A methionine at the very start of the target chain offers a binder both a flexible, greasy side chain and a backbone to hydrogen-bond with. It belongs to a DUF3343 domain-containing protein from Clostridia, of which the sequence here may be just one domain. The binder is an antibody Fv, with heavy (HC) and light (LC) chains numbered sequentially.

Target: MNEMYIISFNSTHQAIKCDKLFGKNEMDYTVLPTPREITQSCGMSIAFAIEDIDNIKEIINQNQIEYKGIYKIYKQDGKKQVEEIN

Starting Fv: VH: QVQLPESGPRLVKPSETLSLTCSVSGESINSLKYYWTWIRQHPGKGLEWIGNIWLFDAEIYSPSLKTRLTISIDTSKNQFYLRLNSATAADTAVYYCARRRAGHFIKAEDNDERDVWGQGTTVTVSS VL: DIVMTQSPLSLPVTPGEPASISCRSSQSLENYRGLSLLDWYLQKPGQSPQLLIYLASNRFSGVPDRFSGSGSGTYFTLKISRVEAEDVGVYYCMQYRLMPYTFGQGTKVEIK

Folding the sequences together gives this model.
Amino acid sequence: MNEMYIISFNSTHQAIKCDKLFGKNEMDYTVLPTPREITQSCGMSIAFAIEDIDNIKEIINQNQIEYKGIYKIYKQDGKKQVEEIN
Amino acid sequence: QVQLPESGPRLVKPSETLSLTCSVSGESINSLKYYWTWIRQHPGKGLEWIGNIWLFDAEIYSPSLKTRLTISIDTSKNQFYLRLNSATAADTAVYYCARRRAGHFIKAEDNDERDVWGQGTTVTVSS
Amino acid sequence: DIVMTQSPLSLPVTPGEPASISCRSSQSLENYRGLSLLDWYLQKPGQSPQLLIYLASNRFSGVPDRFSGSGSGTYFTLKISRVEAEDVGVYYCMQYRLMPYTFGQGTKVEIK
Repeated sequence: MNEMYIISFNSTHQAIKCDKLFGKNEMDYTVLPTPREITQSCGMSIAFAIEDIDNIKEIINQNQIEYKGIYKIYKQDGKKQVEEIN
Repeated sequence: QVQLPESGPRLVKPSETLSLTCSVSGESINSLKYYWTWIRQHPGKGLEWIGNIWLFDAEIYSPSLKTRLTISIDTSKNQFYLRLNSATAADTAVYYCARRRAGHFIKAEDNDERDVWGQGTTVTVSS
Repeated sequence: DIVMTQSPLSLPVTPGEPASISCRSSQSLENYRGLSLLDWYLQKPGQSPQLLIYLASNRFSGVPDRFSGSGSGTYFTLKISRVEAEDVGVYYCMQYRLMPYTFGQGTKVEIK
């Protein structure tokens, strides 16, 4: 795994709501602390398979999930890079 | 079979940095299925959680150690590390690394993918 | 932080008799899915901790069926239906619902 895709939230409530919806849809995902490069707080983020990005966006829109952003995280020349995607 | 041997100096002088390595064998550390954790046990005492690390340095630390503590992961070496600055005699303990199941908390189906613990390594902080 | 309180802290036992250890948390360990995020460990003398019970009531692979866990919310129990000599050691409960993760103080089980 050379890259990781996450959705981050400013609210534990929204993260929990999203976790329930992803579990209900039997998606392959994991919950982890939000990387410090995205926020300095210990928020909740969800890591997901990039193949699910369109399904995730649909779930978010249909359920009006409030989120901070969707990010690609990878290493380039030994340095962690955080790139916002949609 | 997955194994997590801990390694590092047995003796650390006060004010120096305590540094330990957990070498993961039998499985790739480059996985989102698990998080990697350090736990310690002071002589004759109970277990104390130190901190966790996920891939790409997502981490959380015990509040009591946070100001001195760094946990890091190197997927190319299949290792993760503990670094505790400004060591004191109170840091004398057996240190364990462990793999724990990340993600879903919902089913027993991951029974064989639960905990794996190292054998522990004793670190003494003394002059 | 969630404080975990074990009782008793010392439990002398006679082989063949039942044993019971309790663990109380200062906050509910139940997550939004109704799962109790509490594990039980045994640390035998000179060994690293080993997982016995996960999610309050599920026996880990290879753990004898004389071990059982129960409870929900803030109160949890580990029972050994018939204690064997190999069951001696220190038993810990651990919560992982909220960070920082916390252990109980330990219950030392030893032969009378």

All structures and binding effects described here are computed, and none has been measured. Initially, HC CDR-H1 meets target Met1, CDR-H2 lies against the target's strands, CDR-H3 reaches Tyr29, and LC CDR-L1 meets the helix bearing Asp19. Each round modifies the template, meaning the best design so far. Residues without an HC or LC label are the target's.

Round 1 tries HC A102L in CDR-H3, which is predicted to weaken binding greatly. The alanine only grazes Thr30, and with leucine the Fv cannot be placed reliably. There may be too little room beside this strand for a larger side chain.

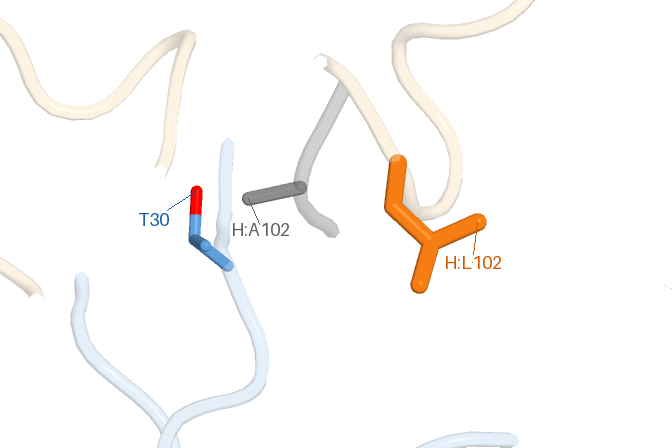
HC A102L beside target Thr30, with the old side chain in gray, the new in orange and target residues in blue. Here and below, any dashes link polar atoms that lie close in one sampled model; the text goes by what most predictions agree on, which may be fewer bonds.

In round 2, HC D57E in CDR-H2 is predicted to be tolerated. Aspartate only just reaches Lys75 and Lys80, while the longer glutamate forms a salt bridge with Lys75. The pair brings no net gain, perhaps because water competes for both charges. The template stands.

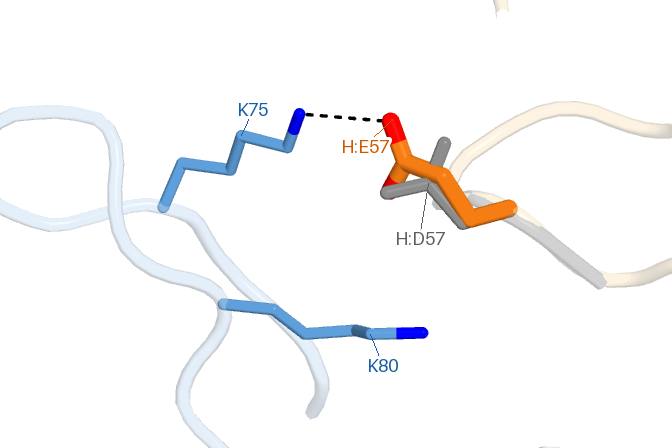
HC D57E with target Lys75 and Lys80.

Round 3, HC W54I/F56L, is predicted to be severely damaging. In the template's CDR-H2, HC Trp54 covers Leu32 and Pro33, while HC Phe56 nestles among Glu3, Met4, Ile73, Tyr74 and Lys75. The variant has no dependable binding geometry. Smaller aliphatic groups probably cannot replace these broad rings, though the two losses cannot be separated.

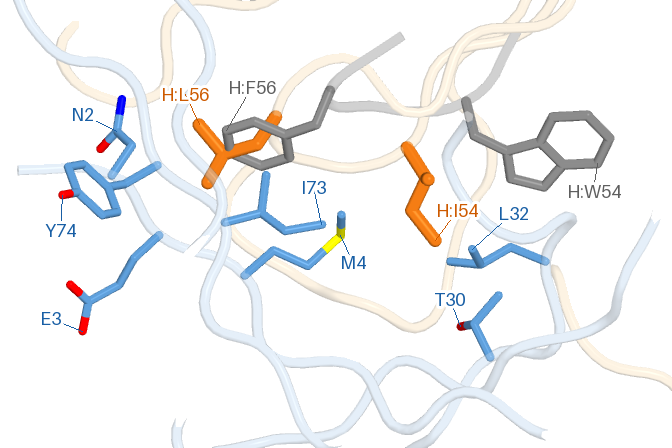
HC W54I/F56L with target residues including Met4, Leu32, Ile73 and Tyr74.

Round 4 introduces LC R33W/L98Q and is expected to give a stronger binder. In CDR-L1, the arginine's salt bridge to Asp19 and hydrogen bonds to Asp19 and Tyr29 give way to tryptophan lying against Lys20, Gly23 and Lys24. A flat ring plausibly suits a glycine flanked by lysine methylenes. CDR-L3 position 98 makes no lasting contact either way, but could contribute indirectly. Both substitutions enter the template.

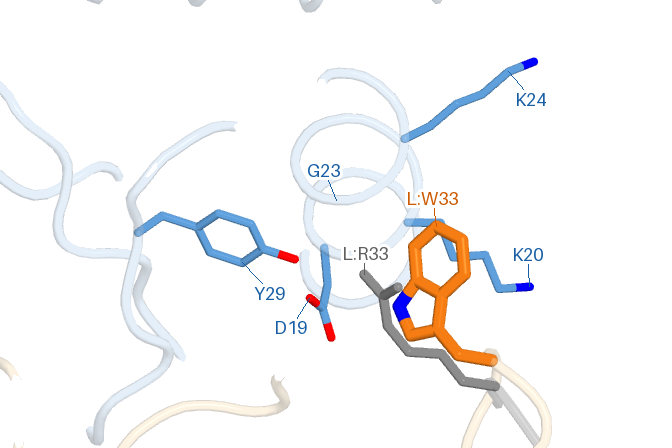
LC R33W with target Asp19, Lys20, Gly23, Lys24 and Tyr29.

HC N30F/H104A, in round 5, is predicted to weaken binding. The CDR-H1 phenylalanine spreads over Met1, Asn2 and Glu3 but lacks the asparagine's hydrogen bond to the Met1 backbone, and HC Leu32 loses Met1. In CDR-H3, alanine gives up the histidine's faint contact with Asp19. Either substitution could be responsible.

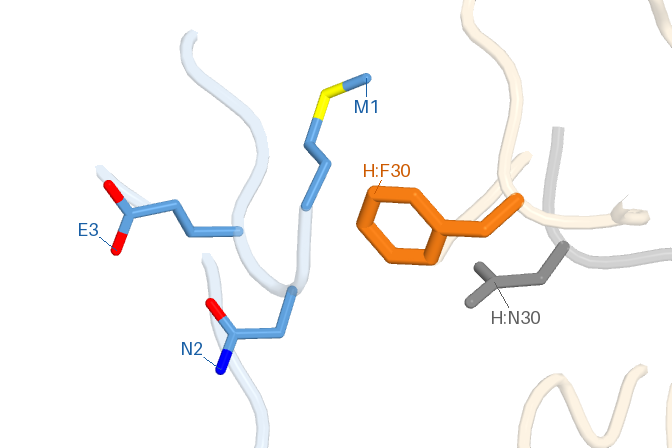
HC N30F with target Met1, Asn2 and Glu3.

Round 6 tests HC I106R in CDR-H3, with no predicted change in binding. Arginine reaches Gly23 where isoleucine had no persistent partner, but LC Trp33 loses Lys24. The two effects may cancel, and isoleucine stays.

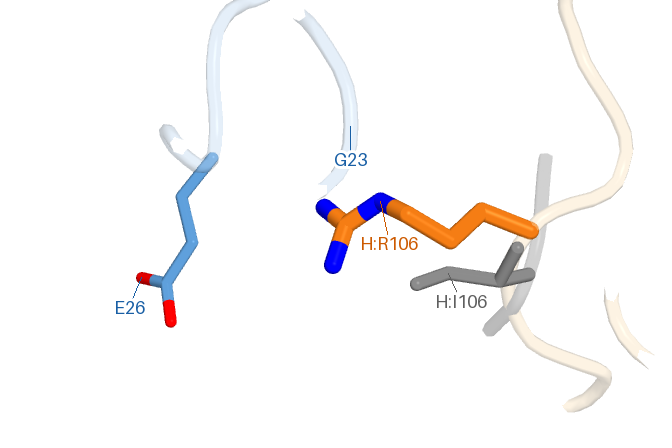
HC I106R with target Gly23 and Glu26.

For round 7, HC Y61M/H104N is predicted to be advantageous. Asparagine at 104 rests against Tyr29 and hydrogen-bonds to it, where histidine only brushed Asp19, although LC Trp33 loses Lys24. A compact amide seems well matched to the tyrosine. CDR-H2 position 61 has no stable contact before or after, and its share is unknown. Both are carried forward.

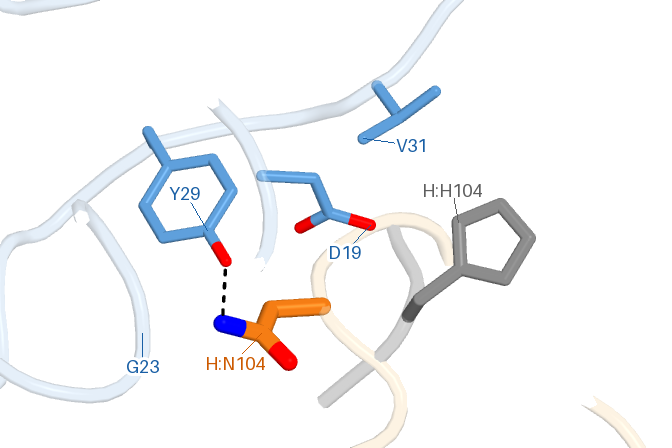
HC H104N with target Asp19, Gly23, Tyr29 and Val31.

Round 8, HC N104Y, is expected to yield a weaker binder. Both the hydrogen bond and the packing with Tyr29 disappear, and the new tyrosine finds no regular partner. Its ring may be too bulky to sit where the amide does.

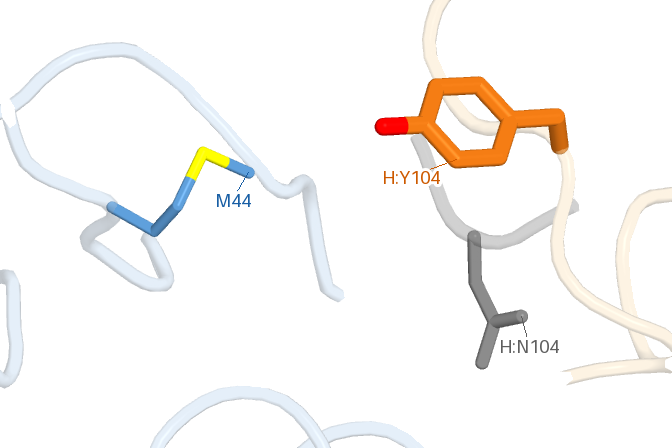
HC N104Y with target Met44, the old binder overlaid on the new pose.

In round 9, HC K107R with LC Y32V is predicted to be damaging. LC Tyr32 lies along Ile16, Asp19 and Lys20 and hydrogen-bonds to Asp19, whereas valine scarcely reaches Ile16. CDR-H3 position 107 stays marginal near Glu26, and HC Asn104 loses its hydrogen bond to Tyr29. Removing the ring and hydroxyl is the likelier cause, though it is not tested alone.

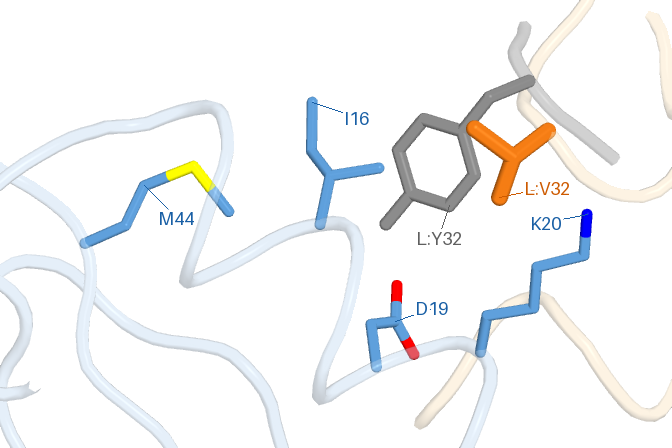
LC Y32V with target Ile16, Asp19, Lys20 and Met44.

Round 10 pairs HC L32I/F56L, and binding is predicted to weaken sharply. CDR-H1 position 32 leaves Met1 and Met4 for Ala47 and Phe48. Leucine at 56 keeps the backbone hydrogen bond to Lys80 but no longer covers Tyr74 or Lys75. New polar contacts, including HC Asp57 with Lys75, apparently cannot make up for the disturbed hydrophobic fit.

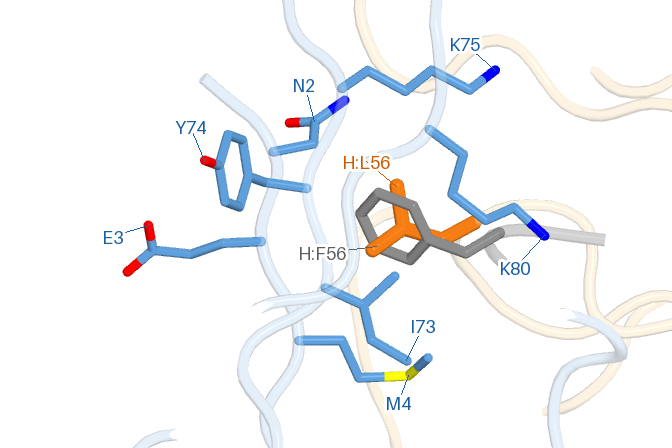
HC F56L with target residues including Met4, Ile73, Tyr74, Lys75 and Lys80.

HC I60E, the CDR-H2 substitution of round 11, is predicted to strengthen binding. Glutamate leans on Pro33 just as isoleucine does, and HC Asn104 loses its hydrogen bond to Tyr29, so the contacts do not explain the gain. This variant becomes the template.

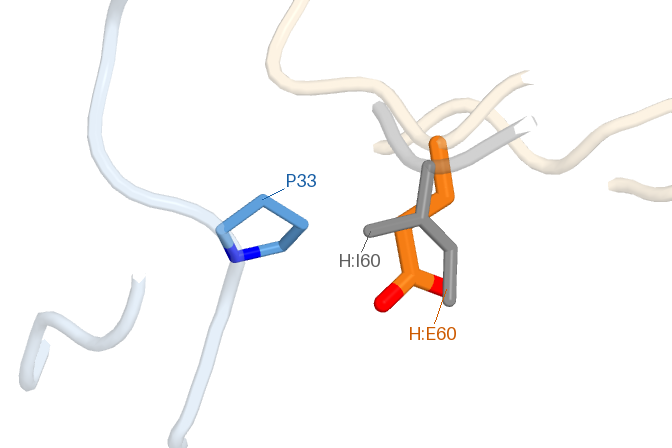
HC I60E beside target Pro33.

Round 12 combines HC L32I with LC W33H and is predicted to be tolerated. The isoleucine keeps Met1 and trades Met4 for Thr30. Histidine gives up the tryptophan's contact with Lys20 but hydrogen-bonds to Asp19 and Tyr29, while LC Tyr32 loses Asp19. The template is unchanged. Since HC L32I is acceptable here, HC F56L looks the likelier problem in round 10, although the backgrounds differ.

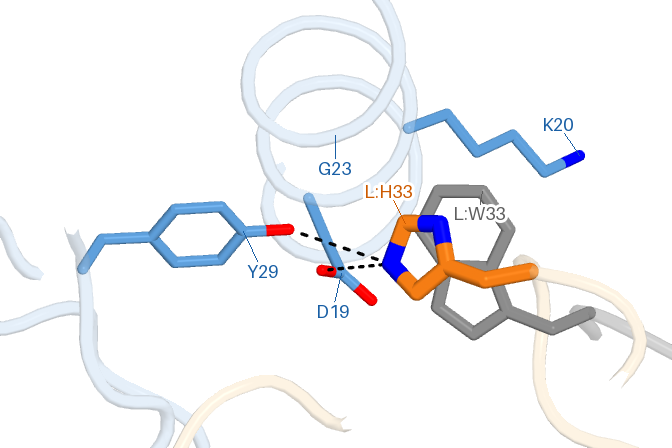
LC W33H with target Asp19, Lys20, Gly23 and Tyr29.

With HC L32V/W54V in round 13, the Fv is expected to be a much weaker binder. It shifts on the target: position 32 moves from Met1 and Met4 to Asp28, Tyr29, Ala47 and Phe48, and position 54 from Leu32 and Pro33 to Thr30. The hydrogen bonds to Met1 and Lys80 go too. The valines are probably too short to hold the original register.

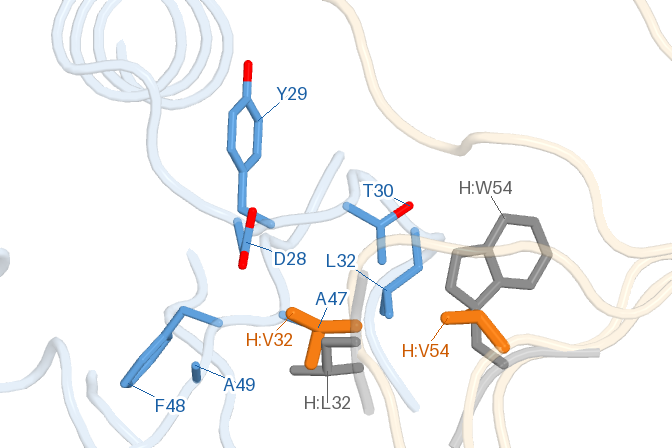
HC L32V/W54V with target residues including Tyr29, Thr30, Leu32 and Phe48, the old binder overlaid on the new pose.

Round 14, HC N30S/K107N, leaves predicted binding about level and is not adopted. Serine preserves the hydrogen bond to the Met1 backbone, and HC Leu55 takes up packing against Met1. Position 107 loses a salt bridge with Asp28, which therefore seems dispensable in this combination.

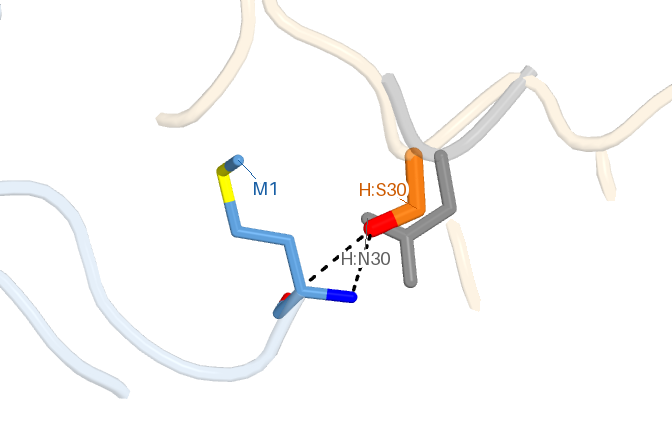
HC N30S beside target Met1.

In round 15, HC N104F is predicted to weaken binding. Like tyrosine, phenylalanine loses Tyr29 and gains no lasting contact. This template's asparagine already lacks its hydrogen bond, so the trouble seems to be the ring's fit as much as polarity.

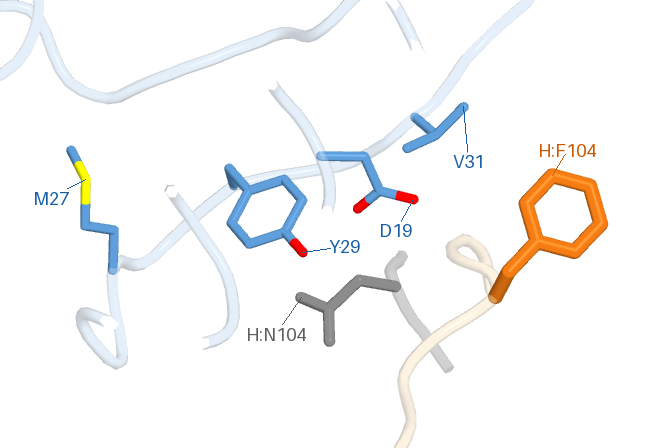
HC N104F with target Asp19, Met27, Tyr29 and Val31.

HC L55V in CDR-H2 is predicted to be neutral in round 16. Leucine skims Met1 and Met4, while valine sits against Met1. Either aliphatic side chain appears adequate, and leucine stays.

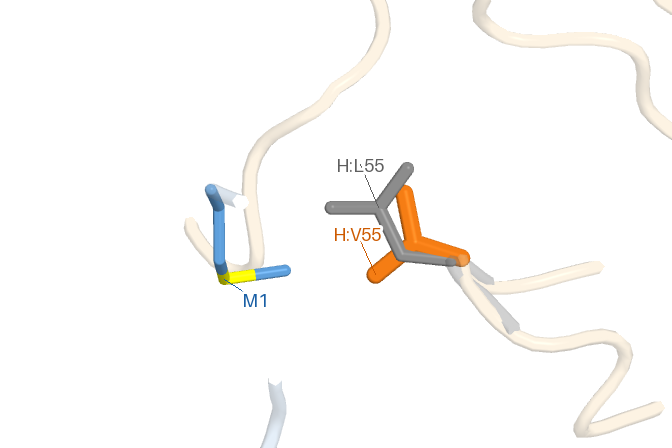
HC L55V beside target Met1.

Round 17 tries HC N30L/E59D, which is predicted to be highly damaging. Leucine still touches Met1 but cannot hydrogen-bond to its backbone. In CDR-H2, the glutamate hardly meets Pro33, whereas aspartate forms salt bridges with Lys75 and Lys80 as the Fv shifts. HC Leu32 loses Met1 and Met4, and HC Trp54 loses Pro33. Either substitution may drive the shift, and the new charge pairs do not appear to compensate.

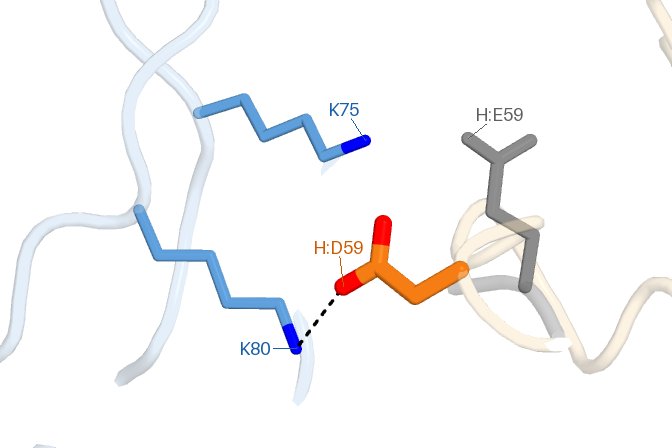
HC E59D with target Lys75 and Lys80, the old binder overlaid on the new pose.

The best design is the round 11 template, carrying HC I60E/Y61M/H104N and LC R33W/L98Q. It is expected to be a much stronger binder than the starting Fv, and its interface is modelled with confidence.

Final Fv: VH: QVQLPESGPRLVKPSETLSLTCSVSGESINSLKYYWTWIRQHPGKGLEWIGNIWLFDAEEMSPSLKTRLTISIDTSKNQFYLRLNSATAADTAVYYCARRRAGNFIKAEDNDERDVWGQGTTVTVSS VL: DIVMTQSPLSLPVTPGEPASISCRSSQSLENYWGLSLLDWYLQKPGQSPQLLIYLASNRFSGVPDRFSGSGSGTYFTLKISRVEAEDVGVYYCMQYRQMPYTFGQGTKVEIK

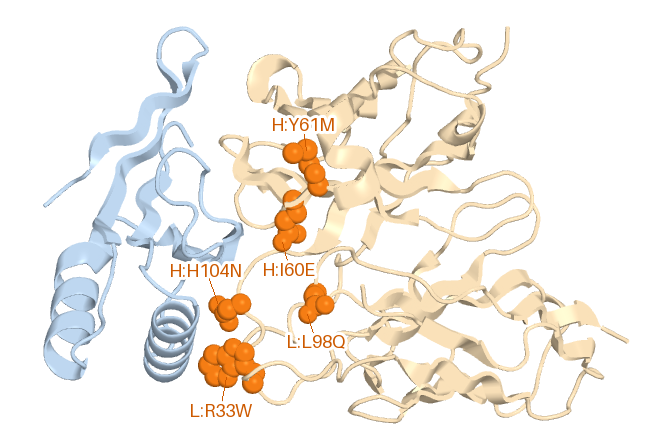
The final complex, with the target pale blue, the binder pale orange and side chains that differ from the start as orange spheres.

For this target, the predictions favor large aromatics over the strands: HC Trp54 on Leu32 and Pro33, and HC Phe56 on Met4, Ile73 and Tyr74. Near Met1, they favor leucine or isoleucine at HC 32 and a small hydrogen-bonding residue, asparagine or serine, at HC 30. Along the helix, they favor LC Tyr32 against Asp19, with tryptophan or possibly histidine at LC 33. Much of this comes from paired substitutions. Single substitutions support alanine at HC 102, glutamate at HC 60 and a compact asparagine at HC 104 beside Tyr29.

The predictions argue against leucine at HC 102, phenylalanine or tyrosine at HC 104, hydrophobic replacements at HC 30 and shrinking the anchoring rings. Added salt bridges to Lys75 or Lys80 accompany no predicted gain, so preserving the hydrophobic fit comes first.